A nanobody against Curtobacterium serine acetyltransferase

The target was serine acetyltransferase from Curtobacterium, possibly a single domain of it: MTGIDIPRTVEIGPRLMIHHFGGIIIHPQAQIGADCVLRHGVTIGERREGGGVPIIEDNVTFGAYAQVFGPIRVGSGATLAAMAVVIDDVAPGTTVIGAPAKPTGRRDA

The starting nanobody, numbered sequentially along its chain like the target, was: QVQLVESGGGLVQAGDSLRLSCAASGLTSSLFIMGWFRQAPGREREFVASINWDDGSTYGTDSVKGRFAISRDNAKNTMYLQMNSLKPEDTAVYYCAAVVLGESGDVPDYWGQGTQVTVSS

Co-folded model of the target and the binder:
């Protein structure tokens, strides 16, 4: 086993970077933009069966074991910290942490 | 020099309870979240439960809800996993992990070396 389960139906933008293989699970209906970075243990999937799946925009960085569930949008340039459980939309350019994930104190401006 | 040390693993019978501990040391920054993961032989490491360090709120995977409870001692920078009604399928090496806020707003993560839990039928 390679430890990566990315179905062929997943729409993935160019230049996806996977730092370490193992435990990556992506729902077949998920969409992933360009220039995203995944670490091991990341899950992108449904929150409830049949309830829809995430749309990941460009340049999103996933920390190890980030869990992203449900019909949400993760904005361009977001950083999902390790172990984040992301169940709400993430604004572009923000860093979110925790379970459920919330923005940290870092701000652009 | 952040280090996470798990302890409390062992061999138990199905139906027994076990409590794991994970102590964080060498912190120069604040903890934001700690979590437990497990890896059975031949399987990928999987998420078990996590706890937010600021308010103590928790999240756990469905497979262990009702049986495992995560908690913390904020003063000791120590996280616990109380495992009840253990099943042979809970057999794994259990790892703790922590995320801190780094300088410039990065969020570095740290991982322990694991403690074995074996549940015989």
């Amino acid at each position: 086993m390679t430890g990566i389960d990315i179905p062929r139906t997943v729409e993935i933008g160019p230049r996806l970077m996977i730092h370490h293989f193992g435990g990556i699970i992506i729902h077949p209906q998920a969409q992933i933009g360009a220039d995203c970075v995944l670490r091991h243990g990341v899950t992108i999937g449904e929150r409830r069966e049949g309830g829809g799946v995430p749309i990941i925009e460009d340049n999103v960085t996933f920390g190890a074991y980030a869990q992203v569930f449900g019909p949400i949008r993760v904005g361009s340039g977001a950083t999902l910290a390790a172990m984040a459980v992301v169940i709400d939309d993430v604004a572009p350019g923000t860093t979110v942490i925790g379970a459920p994930a919330k923005p940290t104190g870092r701000r652009d401006a | 020099q952040v280090q996470l040390v798990e302890s409390g693993g062992g061999l138990v019978q199905a139906g027994d309870s076990l409590r794991l501990s994970c102590a964080a040391s060498g912190l120069t920054s604040s903890l934001f979240i700690m979590g437990w993961f497990r890896q059975a032989p031949g399987r990928e490491r999987e998420f078990v439960a996590s706890i937010n360090w600021d308010d103590g709120s928790t999240y756990g995977t469905d497979s262990v809800k009702g049986r495992f409870a995560i908690s913390r001692d904020n003063a000791k920078n120590t996280m616990y996993l109380q495992m009840n009604s253990l099943k042979p399928e809970d057999t794994a090496v259990y790892y703790c992990a922590a995320v801190v806020l780094g300088e410039s707003g990065d969020v570095p993560d740290y991982w322990g070396q694991g403690t074995q839990v074996t549940v015989s039928s």

All structures and binding outcomes here are predictions, with no experimental measurements behind them.

The first step replaced V with W at position 99, in the binder's CDR3, and the variant was predicted to bind more weakly. The valine had rested against target A82, M83 and I97, a hydrophobic patch suited to a small branched side chain. Tryptophan may have been too large for the space, although the variant could not be placed reliably enough to show this.

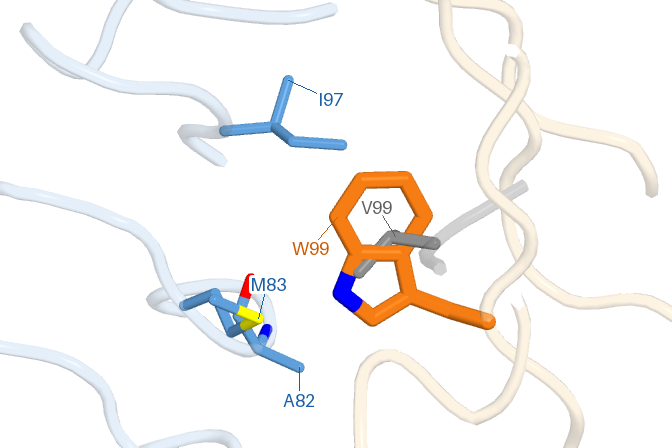
V to W at binder position 99 beside target A82, M83 and I97, with the old side chain gray, the new one orange and target residues blue. Only one of the repeated predictions is pictured each time, with dashes for its possible hydrogen bonds; the description keeps to bonds found in a majority of the models.

With D to W at position 109, also in CDR3, predicted affinity decreased. The aspartate had formed a salt bridge with target R39 and touched target A82. The variant had no dependable pose, but tryptophan removed the charge and added considerable bulk, and either could have been costly.

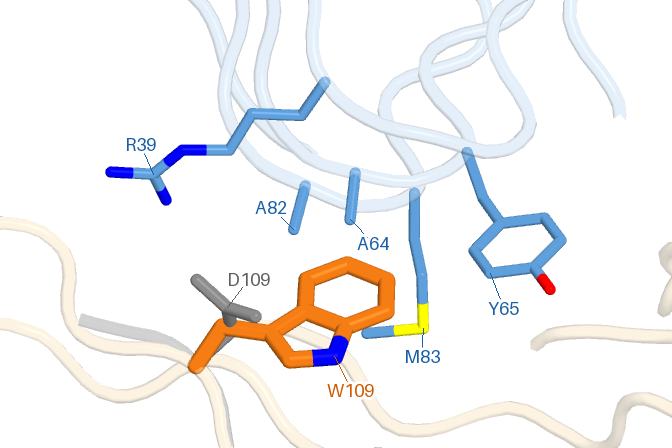
D to W at position 109, overlaid on the parent's pose, with target R39, Y65, A82 and M83.

D to N at position 109 also lowered predicted affinity, and again no trustworthy pose emerged. Asparagine is nearly the size of aspartate but is neutral, which suggested that giving up the salt bridge to target R39, with nothing in return, was itself a loss.

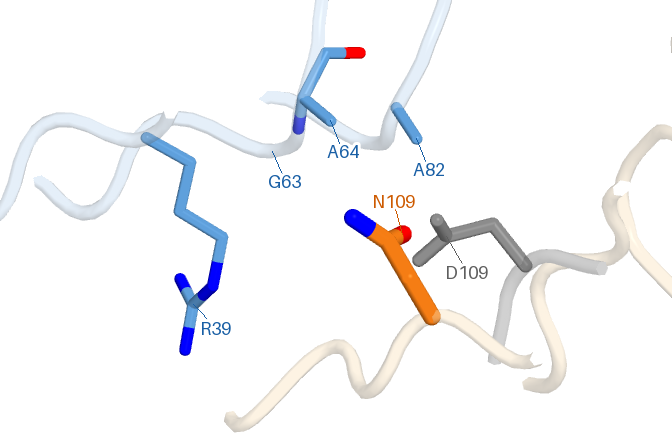
D to N at position 109, near target R39, G63, A64 and A82.

In CDR2, N to Y at position 52 gave a binder predicted to bind more weakly. The asparagine had made a hydrogen bond to the backbone of a target loop at A99. A long, rigid tyrosine probably could not reproduce that close approach, but its position in the complex remained uncertain.

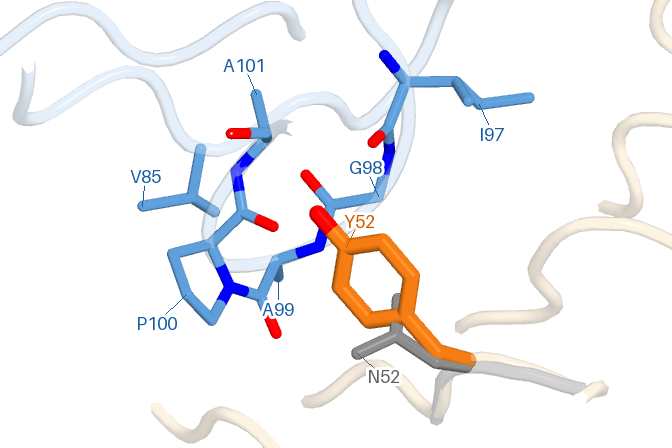
N to Y at position 52, overlaid on the parent's pose, with target G98, A99 and P100.

The next step was D to P at position 109, and predicted affinity increased greatly. Proline gave up the contacts with target R39 and A82 and settled against target Y65 and M83. Binder framework residues also gained contacts, E44 with target I25 and F47 with the target strand residues Q67 and F69. The salt bridge at 109 was therefore dispensable. A compact nonpolar ring apparently suited the aromatic and methionine side chains nearby, and it may also have steadied CDR3 by restricting its backbone. This variant became the parent sequence.

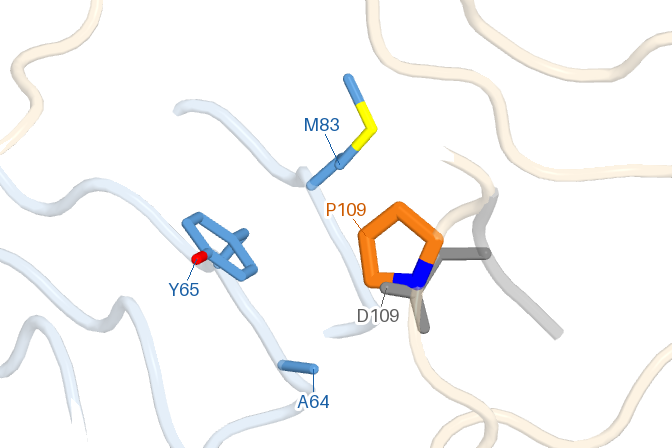
D to P at position 109, with the old binder overlaid on the new pose, near target A64, Y65 and M83.

Replacing D with Y at CDR3 position 106 made the predicted binding much weaker. In the new parent, this aspartate lay against target R39 and formed a salt bridge with it. Tyrosine could not supply the complementary charge, a likely cause of the loss, though the variant gave no reliable pose to inspect.

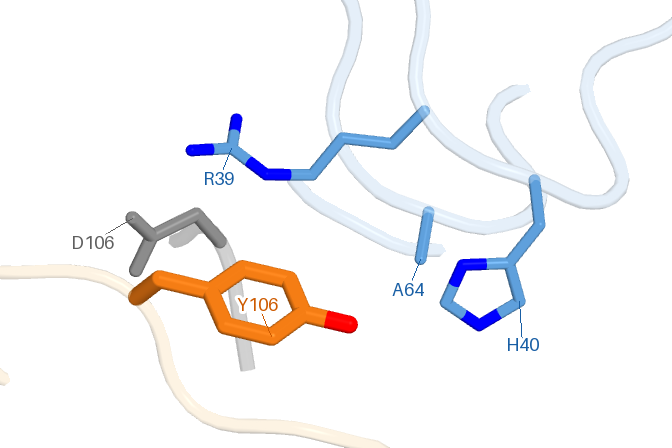
D to Y at position 106, with target R39, H40 and A64.

After P to E at position 109, predicted affinity decreased sharply and the binding mode was unresolved. Restoring a negative charge evidently did not make up for losing the proline's fit against target Y65 and M83. Glutamate is flexible and costly to bury, so it was plausibly a poor match for that surface.

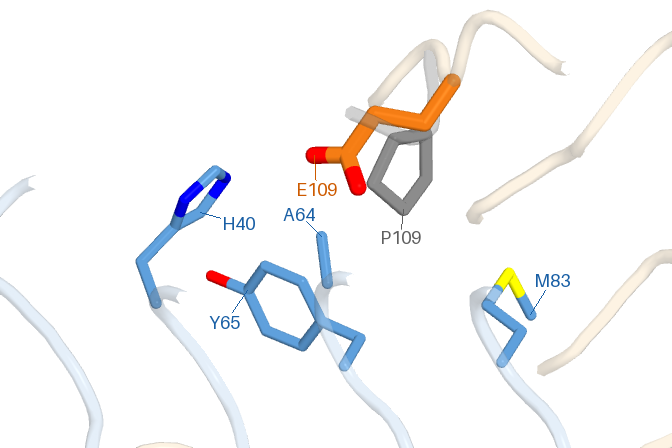
P to E at position 109, overlaid on the parent's pose, with target H40, A64, Y65 and M83.

The variant with D to P at position 106 was predicted to bind far more weakly, and it too could not be positioned with confidence. Proline and tyrosine differ greatly in shape, but both removed the carboxylate facing target R39. That shared loss pointed to the salt bridge as the important feature at 106.

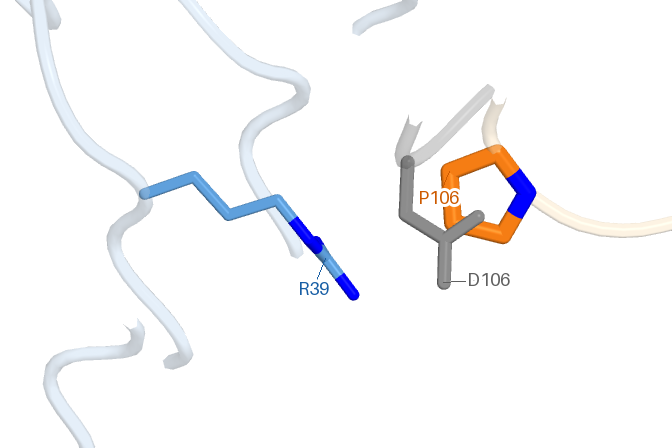
D to P at position 106, overlaid on the parent's pose, with target R39.

G to Y at position 35, in CDR1, decreased predicted affinity. Glycine had only grazed target M83, whereas tyrosine hydrogen-bonded to the backbone of that residue and contacted both it and target A99. New contacts appeared elsewhere too, including binder L101 with target I97. However, binder F32 left target I97, binder I33 left target M83, and binder N52 lost its hydrogen bond to target A99. The added ring seemed to make room for itself at the expense of established interactions.

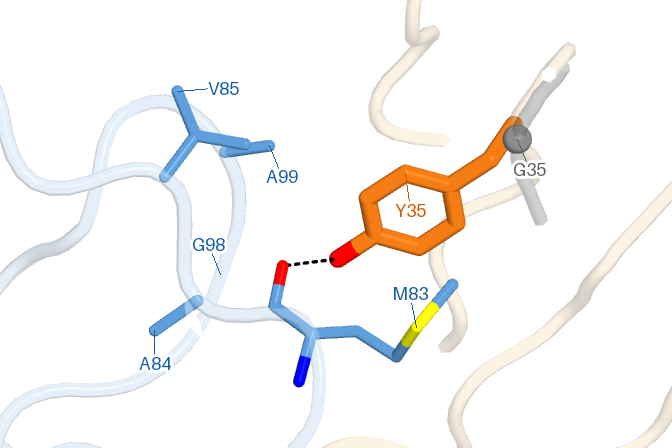
G to Y at position 35, among target M83, V85, G98 and A99.

When the same replacement, G to Y, was made at CDR3 position 105, the binder was predicted to bind more tightly. Glycine had been only marginally in contact with target G63, A64 and A82. Tyrosine lay against target A81, T95 and I97, while its backbone hydrogen-bonded to that of target A82. Here there appeared to be room for a broad ring to cover a largely nonpolar surface. The replacement was carried forward in the parent sequence.

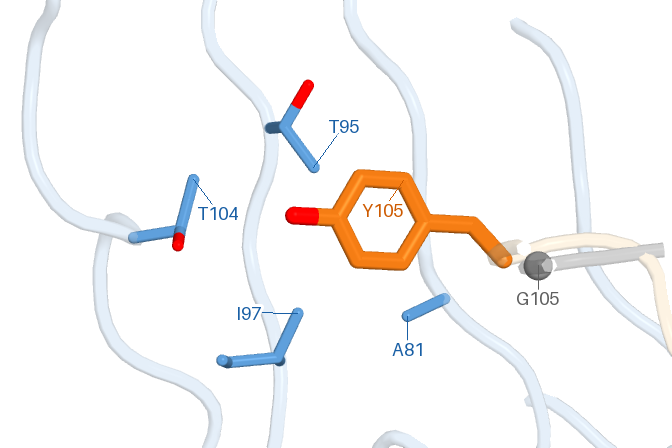
G to Y at position 105, with target A81, T95, I97 and T104.

S to Y at position 50, in CDR2, caused a large decrease in predicted affinity. Serine had lightly brushed target V85 and A99. Tyrosine reached target Q67, M83, V85 and A99 and made a hydrogen bond to the backbone of target Y65. These richer contacts did not explain the result, and crowding was only a possible cause.

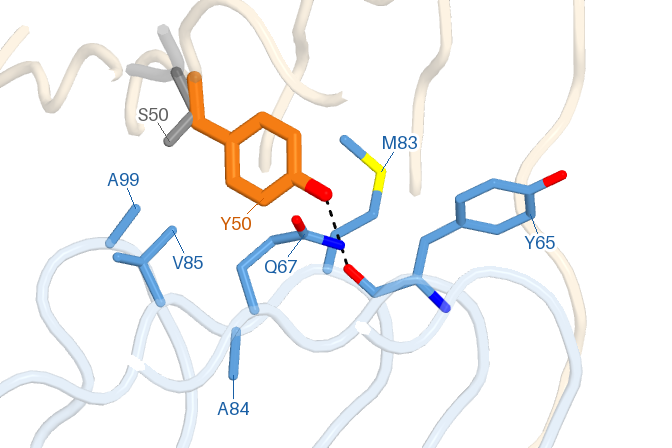
S to Y at position 50, among target Y65, Q67, M83, V85 and A99.

Y to L at CDR2 position 59 left predicted affinity about the same. Leucine kept the tyrosine's contacts with target V85, I87 and A99, lost target F69 and gained target P100. Nonpolar coverage seemed to matter more here than the ring or its hydroxyl. The parent sequence kept its tyrosine.

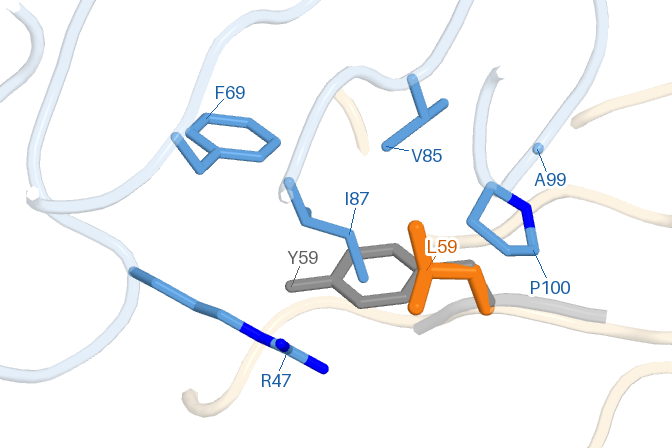
Y to L at position 59, with target F69, V85, I87, A99 and P100.

With G to E at position 35, the binder was predicted to bind much more weakly. Glutamate pressed against target M83, which glycine had scarcely reached. Binder I33 and Y105 picked up contacts, but binder F32 lost target I97 and G98, and the hydrogen bond from binder N52 to target A99 disappeared. Tyrosine at 35 had disrupted the same two binder residues, suggesting a shortage of space, perhaps compounded here by a charge next to methionine.

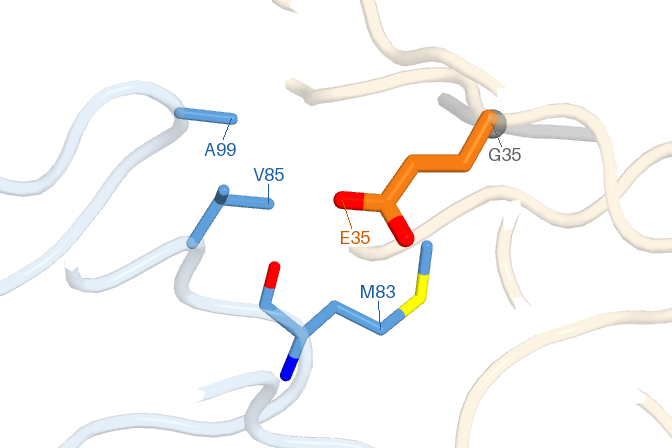
G to E at position 35, near target M83, V85 and A99.

Predicted affinity fell steeply with A to L at binder position 97, in CDR3. Both side chains touched target M83, but with leucine the nanobody shifted on the target. Binder F47, N52 and Y105 found new contacts, while binder P109 lost target M83 and binder F32 lost target I97 and G98. Alanine had probably already filled the available space, so that a larger hydrophobic residue displaced its neighbors.

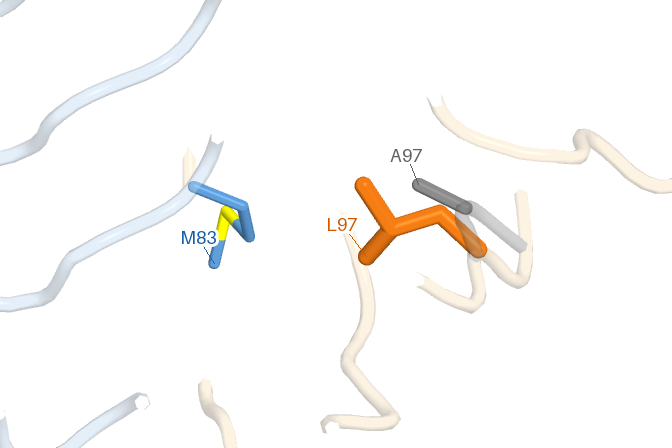
A to L at binder position 97, beside target M83.

Y to S at position 105 produced a variant predicted to bind far more weakly. The ring's contacts with target A81, T95 and I97 vanished, and the backbone hydrogen bond moved from target A82 to A64. Binder F32 also lost target G98. Since both glycine and serine fared worse than tyrosine, covering this surface with a large side chain was the likely source of the benefit.

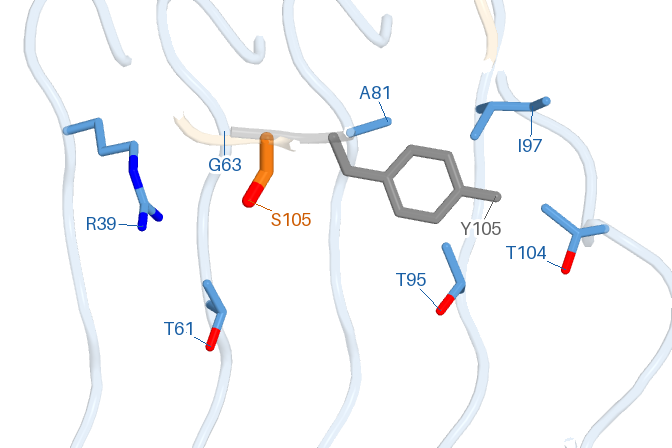
Y to S at position 105, with target G63, A81, T95 and I97.

In the following step, I to P at CDR1 position 33, predicted affinity increased. Proline retained the isoleucine's contacts with target M83 and G98 and added target A99. Binder S50 now lay against target A99 and hydrogen-bonded to its backbone, and binder N52 reached target G98. The compact ring may have let CDR1 and CDR2 sit closer to this target loop, where small side chains leave the backbone accessible. This became the parent sequence.

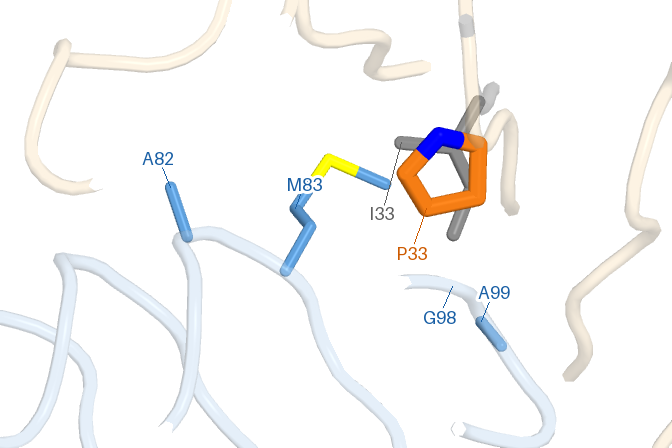
I to P at position 33, with target A82, M83, G98 and A99.

F to L at position 32, in CDR1, made little difference to predicted affinity. Phenylalanine had touched target I97 and G98, and leucine kept only I97. A hydrophobic contact with that isoleucine was apparently sufficient, and the parent was left as it was.

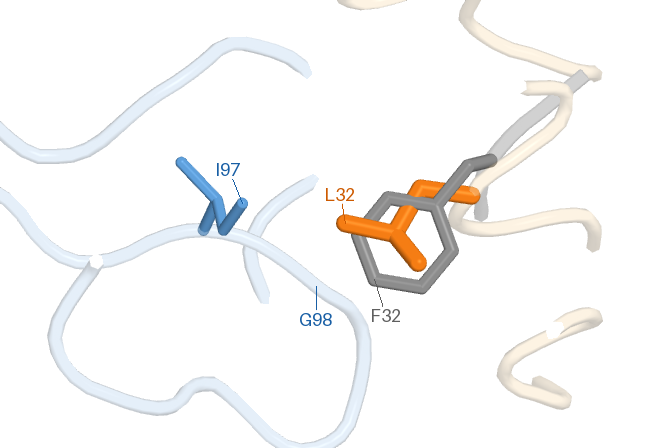
F to L at position 32, beside target I97 and G98.

Predicted affinity was also essentially unchanged by I to L at CDR2 position 51. Isoleucine had made only faint contact with target A99, and the leucine variant formed a hydrogen bond between the two backbones. That bond brought no evident benefit, and the replacement was not kept.

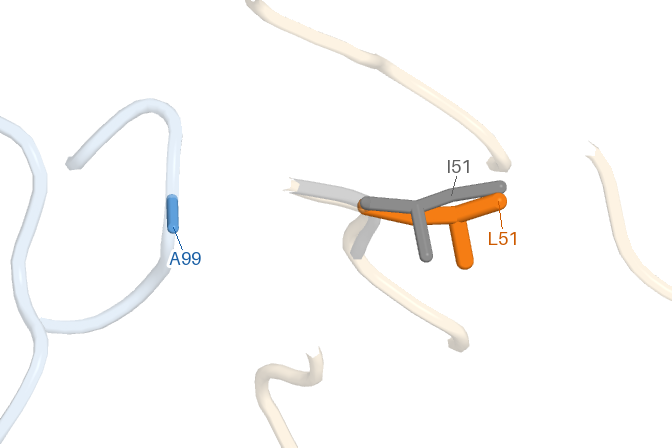
I to L at position 51, near target A99.

The best design overall combined D to P at position 109, G to Y at position 105 and I to P at position 33. It had a confidently modelled interface and was predicted to bind much more tightly than the starting nanobody.

Its sequence was: QVQLVESGGGLVQAGDSLRLSCAASGLTSSLFPMGWFRQAPGREREFVASINWDDGSTYGTDSVKGRFAISRDNAKNTMYLQMNSLKPEDTAVYYCAAVVLGESYDVPPYWGQGTQVTVSS

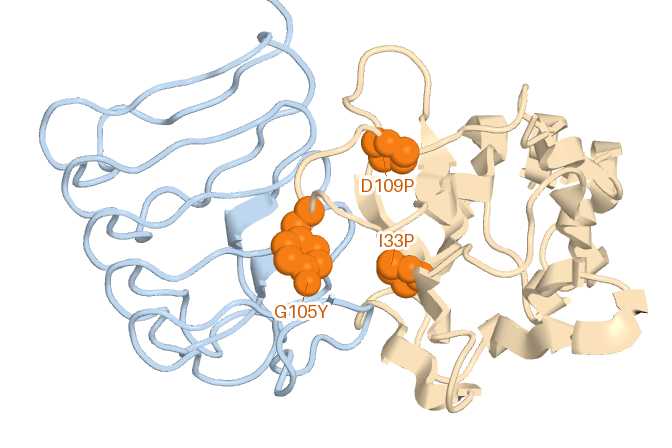
The final complex, with the target pale blue, the binder pale orange and side chains that differ from the start as orange spheres.

The predictions favored a close, mostly nonpolar fit around target M83 and Y65, supplied by binder P33, A97, V99 and P109, with framework F37, F47 and W111 alongside. They favored tyrosine at binder position 105 to cover target A81, T95 and I97, and the negative charge of binder D106 opposite target R39. Small polar residues at binder positions 50 and 52 suited the exposed backbone around target A99, while positions 32 and 59 accepted either their aromatic residue or leucine. The replacements to avoid, by these predictions, were larger side chains at binder positions 35, 50, 52, 97 and 99, a small one at 105, loss of the charge at 106, and acidic, polar or bulky alternatives to proline at 109.